The target is a DUF7344 domain-containing protein from Natrinema.

Target sequence: MAQTRQATLETDTVFTILSNTTHRSLLWYLSAVERATVRELAGHLAPSNDDGSDSRLESHQSALVALTHDHLPRLAAYGVVDYDRSADDVTIGPNFDEVKPFLTQFEDVEIDSVE

Starting nanobody, numbered sequentially along the chain: QVQLVESGGGLVQAGGSLRLSCGASGTTSIFFAMGWYRQASGKQRELVASILSDGRTNYADSVKGRFTISRDNAKNTVYLQMNSLKPEDTAVYYCKAQDEPGGIPGEYWGQGTQVTVSS

Predicted complex (target, then binder):
């Protein structure tokens, strides 16, 4: 077993991760639940419209594809999530706490106007 | 300004039960998620249970089968029924609420309520 897993996220890397709107939405969801299936995450990214159109089904399928082929592997490579492809399971990873504090800073509404 | 107020903590003997409540004020929006965290002395805060606006729940493995989270969206209130309490459950319990993003995420915490389980 590896001796240590060090925190390796530099500020530029955190910024790169969080510049992606999909990444911020996924990580915000995971901050509330700490684990989810890929299907649950896709449902969060592509909430259904009640018009029953094929675009809703395509939107969910597109989110599943983007999650499994792009977003989750990338977040997992940074250690921000643990993505178990065989179990269809996503949990917060060892570097999640390095990223989470900045989620609220990107959406800085804590302090009223700074003007 | 959103405010969360916890209640229901206290001293209880092992094997006993407590029910925590957390009411939110200062908003009419239904939170995307509400949950309970706990922090034992000298330890990091950990998620105990969370509940989403659609009713889906998540639990820490250490409390599954003993604790039940529920919410009343009309009152913006979340509850934690804690049964079969163990001394290891001793901690300050914090309520958390997260806004569903209408584009701007918000995270709010209560001031905490002490739960002490005597052996």

All structures and binding outcomes here were computed by a model, not measured.

## Mutant 1: I104V

The I104V mutant was built from the starting design and was predicted to be neither stronger nor weaker, so the start remained the running best. In CDR3, isoleucine had only grazed the target's E107, and valine grazed its T104 and E107. Such a marginal contact probably had little to lose from one fewer carbon.

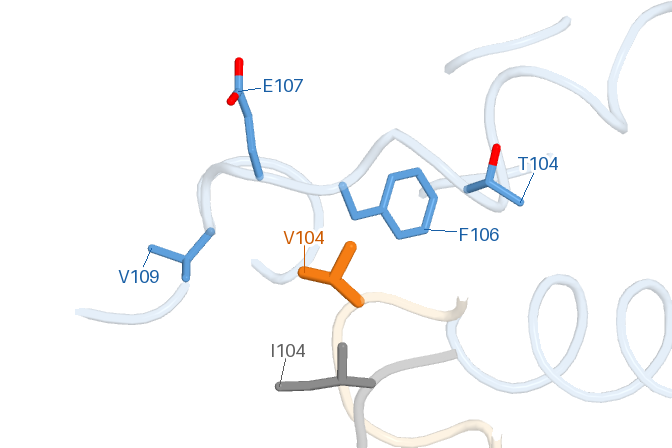
I104V beside target T104, F106, E107 and V109, with the old side chain gray, the new one orange and target residues blue. Throughout, dashed lines are the polar contacts of just the one model drawn; the text follows the consensus of the predictions, so the two can differ.

## Mutant 2: Q98F

With Q98F in place, the binder was predicted to fall far short of the running best. This CDR3 glutamine had packed against the target's W28 and A32 and hydrogen-bonded to S31 and the W28 backbone. The mutant could not be placed reliably, but a bulky ring unable to make those bonds probably suited the site poorly.

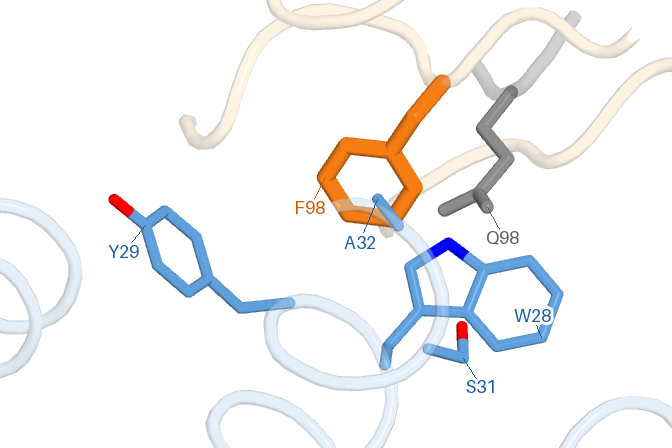
Q98F with target W28, Y29, S31 and A32.

## Mutant 3: A33F, N58M, D99R

Given A33F, N58M and D99R, predicted binding dropped steeply. A33 in CDR1 and D99 in CDR3 had brushed the target's A32 and W28, respectively, while N58 in CDR2 had rested against its V33. No dependable arrangement emerged, and the loss could not be assigned to any one mutation.

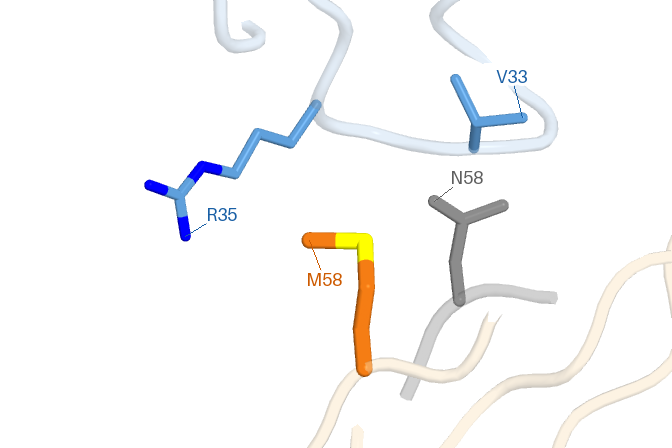
N58M with target V33 and R35.

## Mutant 4: E107D

E107D made predicted binding much weaker. The binder's CDR3 glutamate had lain against the target's W28 and formed a salt bridge with its K100. Aspartate kept the charge but scarcely reached either partner, suggesting that side-chain length mattered.

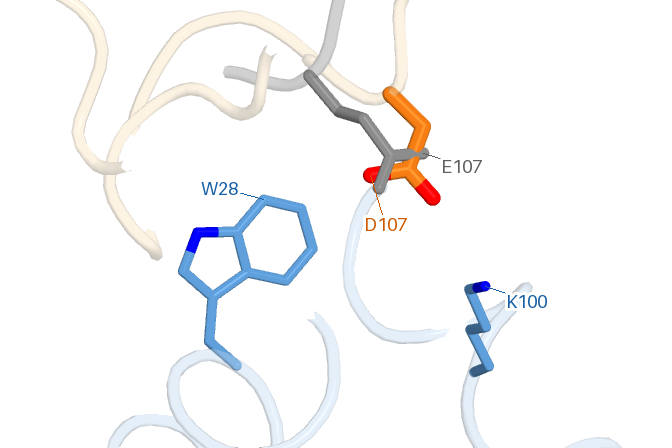
E107D with target W28 and K100.

## Mutant 5: F32L

With F32L, modelled binding weakened sharply. The CDR1 phenylalanine had packed against the target's Y29 and H44, whereas leucine only skimmed W28 and H44. The binder's I104 settled against target E107, but its framework Y37 lost a hydrogen bond to the target's S31 backbone. Leucine apparently could not replace a broad, flat ring among aromatic neighbors.

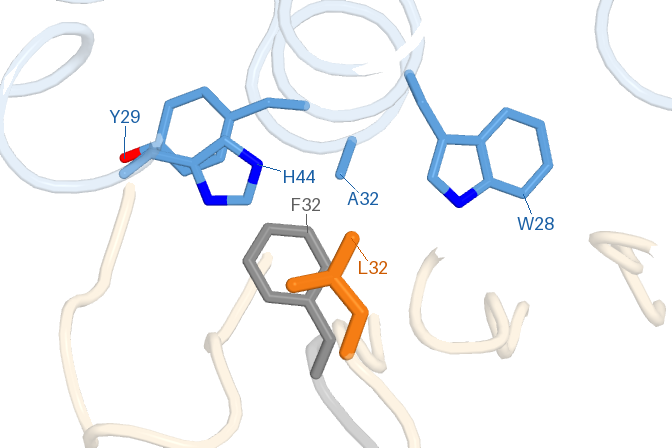
F32L with target W28, Y29, A32 and H44.

## Mutant 6: D99M

The D99M mutant was predicted to bind about as well as the running best, which stayed in place. A glancing contact with the target's W28 became a hydrogen bond from the binder's backbone. Meanwhile, the binder's Y37 lost its bond to target S31, and its P105 stopped packing on W28. Gain and losses may have offset each other.

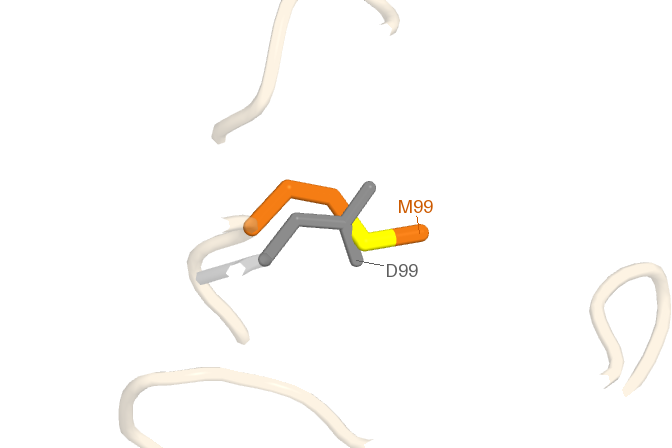
D99M, with no target residue close enough to be drawn.

## Mutant 7: R56L, Y59N, D99L

With R56L, Y59N and D99L in place, the binder was predicted to underperform the running best. In CDR2, leucine 56 gave up arginine's hydrogen bond to the target's Y29, while position 59 had no lasting contact before or after. The L99 backbone bonded to target W28, which gained packing from the binder's F32 but lost it from P105. The missing Y29 bond may have contributed, though it was not isolated.

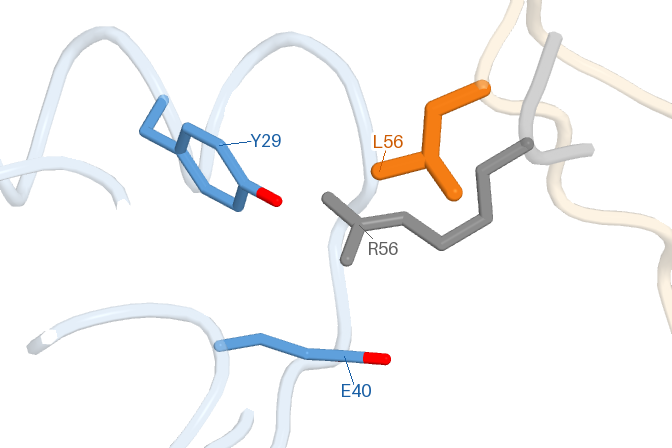
R56L with target Y29 and E40.

## Mutant 8: S50K, L52I, G103F

Given S50K, L52I and G103F, computed binding fell a long way. In CDR2, S50 had hydrogen-bonded to the target's A32 backbone and L52 had nestled against its Y29 and V33. G103 in CDR3 had been near target E107. The mutant's position was uncertain; a long lysine might have crowded the serine's site, but any of the mutations could have contributed.

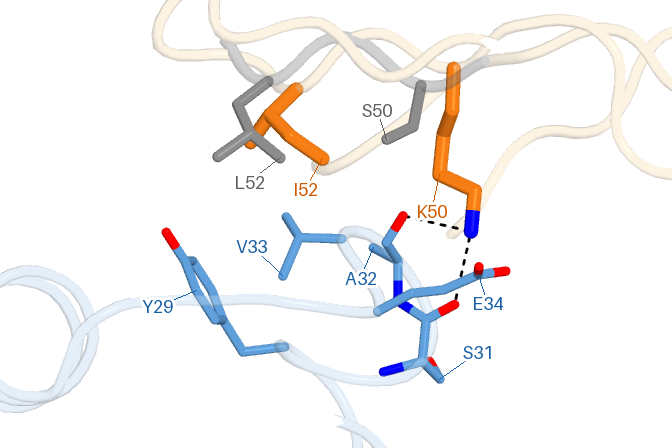
S50K and L52I with target Y29, S31, A32, V33 and E34.

## Mutant 9: F32L, N58F, P105L

F32L, N58F and P105L together made predicted binding weaker. Leucine 32 again lost the packing against the target's Y29 and H44, while F58 kept asparagine's contact with V33. In CDR3, L105 packed on target W28 and T104, where proline had met W28 and E107. The decline was milder than with F32L alone, so one or both companions may have compensated.

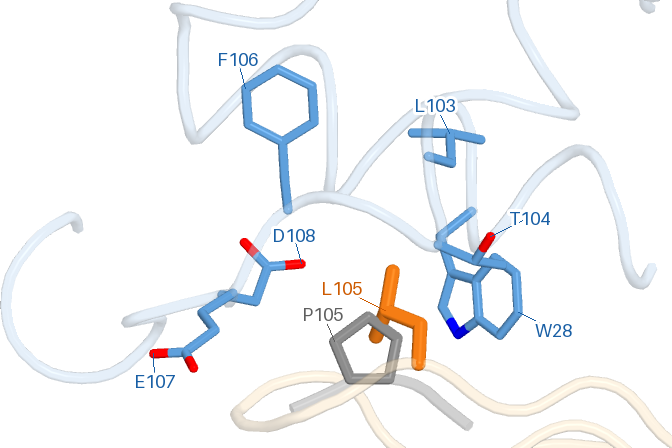
P105L with target W28, L103, T104, F106, E107 and D108.

## Mutant 10: A33M, L52P, P105H

With A33M, L52P and P105H, predicted binding weakened greatly. The original residues had touched the target at A32, at Y29 and V33, and at W28 and E107, respectively. No trustworthy complex was obtained. Proline might have distorted CDR2 while removing leucine's packing, but the three effects were inseparable.

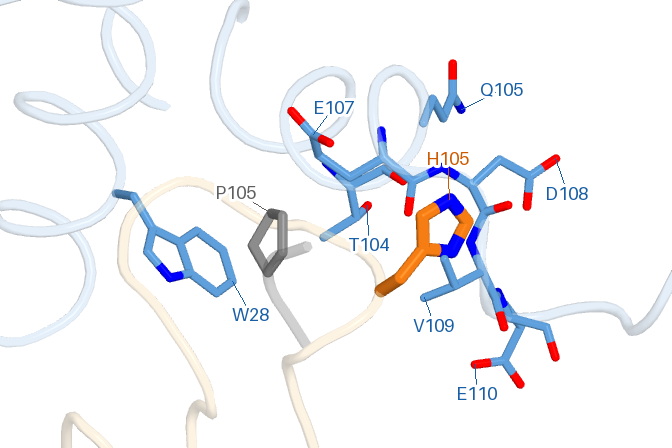
P105H, laid onto the earlier design's pose, near target W28, T104 and E107.

## Mutant 11: P105Y

The P105Y mutant was predicted to be the stronger binder and became the running best. Proline had packed on the target's W28 and E107; tyrosine spread across R24, W28, L103 and F106. Its large ring probably helped by covering more of this aromatic and aliphatic surface.

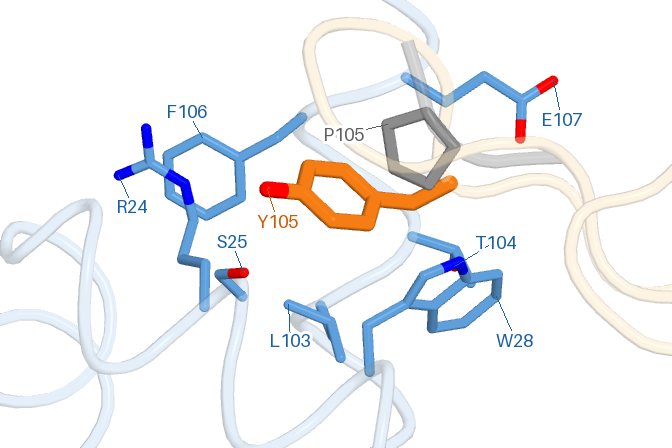
P105Y with target R24, W28, L103, F106 and their neighbors.

## Mutant 12: P101T, I104S, G106M

With P101T, I104S and G106M added in CDR3, the binder was predicted to outperform the running best, and all three were carried forward. T101 and S104 abandoned their predecessors' packing on target W28 and E107, respectively, and position 106 still only brushed W28. The binder's E100 gained a hydrogen bond to W28 as its D99 backbone lost one, and Y105 left target F106. These contacts did not readily explain the gain, which may have reflected a rearranged loop.

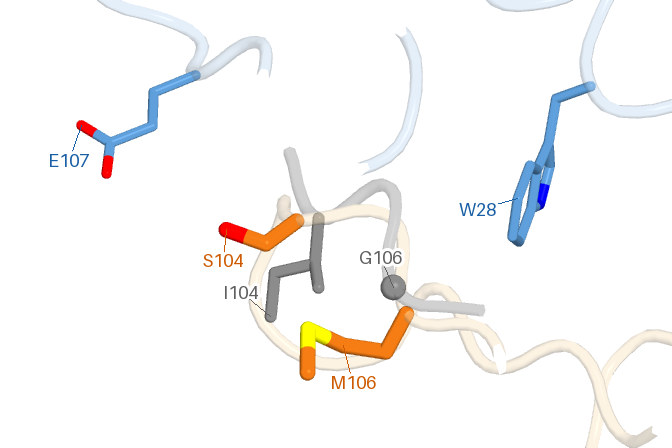
I104S and G106M with target W28 and E107.

## Mutant 13: Y105D

Given Y105D, predicted binding dropped heavily. Tyrosine had covered the target's R24, W28 and L103, while aspartate held no stable contact. The hydrogen bond to W28 also reverted from the binder's E100 to its D99 backbone. A short, charged side chain seemed ill suited to this largely nonpolar patch.

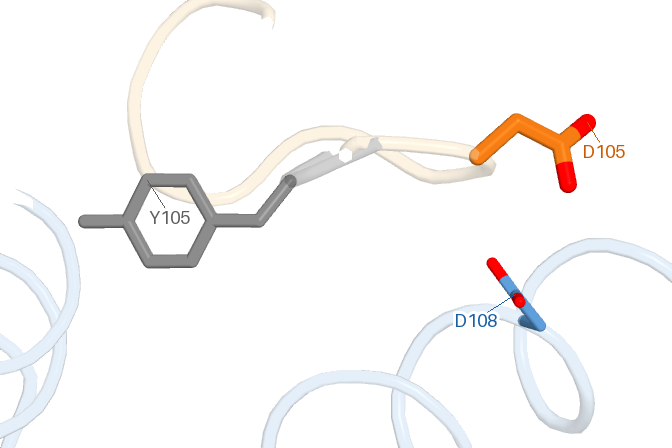
Y105D near target D108, with the old binder laid onto the new pose.

## Mutant 14: N58W

N58W made modelled binding far weaker. Tryptophan kept asparagine's packing on the target's V33 and added a hydrogen bond to its backbone, while the binder's R56 settled against target Y29. However, the binder's Q98 lost a bond to the target's A32 backbone, and E100 lost its bond to W28. The added bulk may have shifted the binder at CDR3's expense.

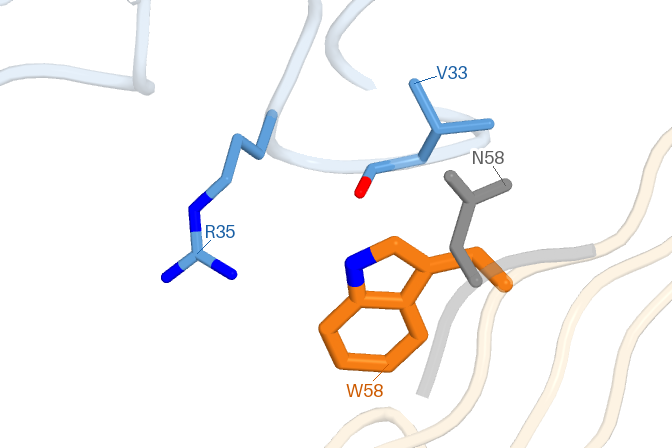
N58W with target V33 and R35.

## Mutant 15: F32L

With F32L, now on the updated running best, predicted binding again weakened sharply. Phenylalanine had packed against the target's W28, Y29 and H44, and leucine retained only H44. The binder's E100 traded its hydrogen bond to W28 for packing. A similar loss in both backgrounds suggested that the ring itself mattered.

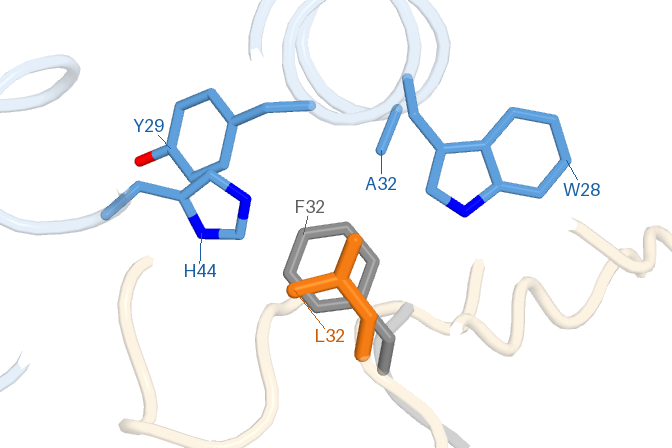
F32L with target W28, Y29, A32 and H44.

## Mutant 16: R56Y

The R56Y mutant was predicted to be the weaker binder. Arginine had only grazed the target's Y29 and E40, whereas tyrosine hydrogen-bonded to E40. The binder's N58 also gained a bond to the target's V33 backbone, and its E100 packed on W28. These gains did not explain the decline, though removing a positive charge near E40 may have played a part.

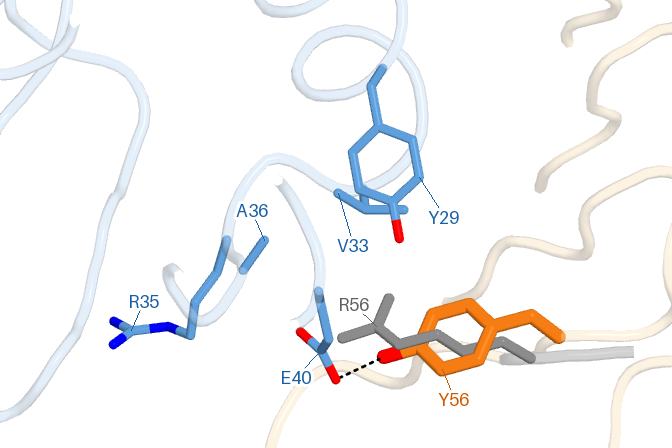
R56Y with target Y29, V33, R35, A36 and E40.

## Mutant 17: S50R

With S50R in place, the binder was predicted to trail the running best by a wide margin. Serine's hydroxyl had bonded to the target's A32 backbone, and the mutant had no reliable placement. As with the earlier lysine, a long, charged side chain probably lacked room so close to the target.

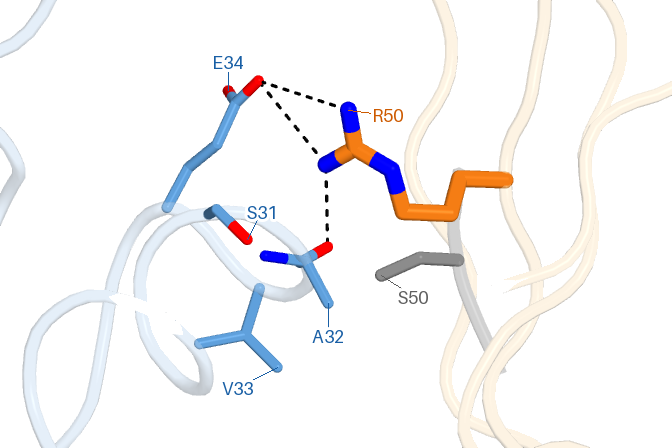
S50R with target S31, A32, V33 and E34.

## What the target wants

Mutant 12 was the best overall, carrying P101T, I104S, P105Y and G106M. It was predicted to bind better than the start, with moderate confidence in its modelled interface.

Final sequence: QVQLVESGGGLVQAGGSLRLSCGASGTTSIFFAMGWYRQASGKQRELVASILSDGRTNYADSVKGRFTISRDNAKNTVYLQMNSLKPEDTAVYYCKAQDETGGSYMEYWGQGTQVTVSS

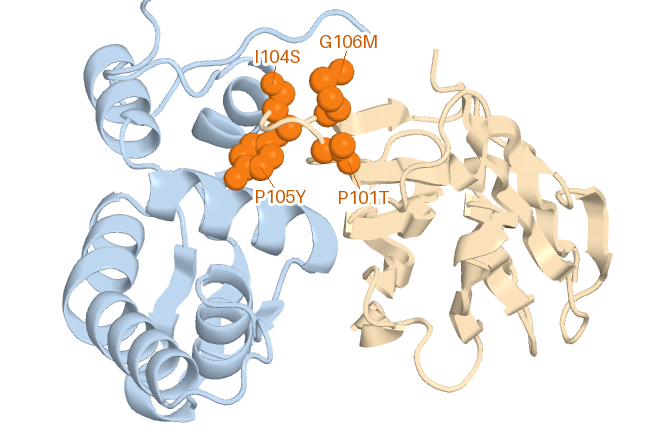
The final complex, with the target pale blue, the binder pale orange and side chains that differ from the start as orange spheres.

The predictions favored aromatic rings on either side of the target's W28: binder F32 against W28, Y29 and H44, and binder Y105 against R24, W28 and L103. They also favored precise polar partners, namely a small S50 at the target's A32 backbone, Q98 bonding to W28, S31 and A32, and an E107 long enough to reach target K100. The binder's Y37 and K96 bonded to the target's S31 backbone, E100 bonded to W28, and L47 and L52 covered V33, though none was mutated alone.

Binder positions 99 and 104 tolerated some change. The predictions argued against leucine at 32, arginine at 50, tyrosine at 56, tryptophan at 58, phenylalanine at 98 and aspartate at 105 or 107. They favored preserving the contacts around the target's W28 to A32 over adding hydrogen bonds at the edge of the site.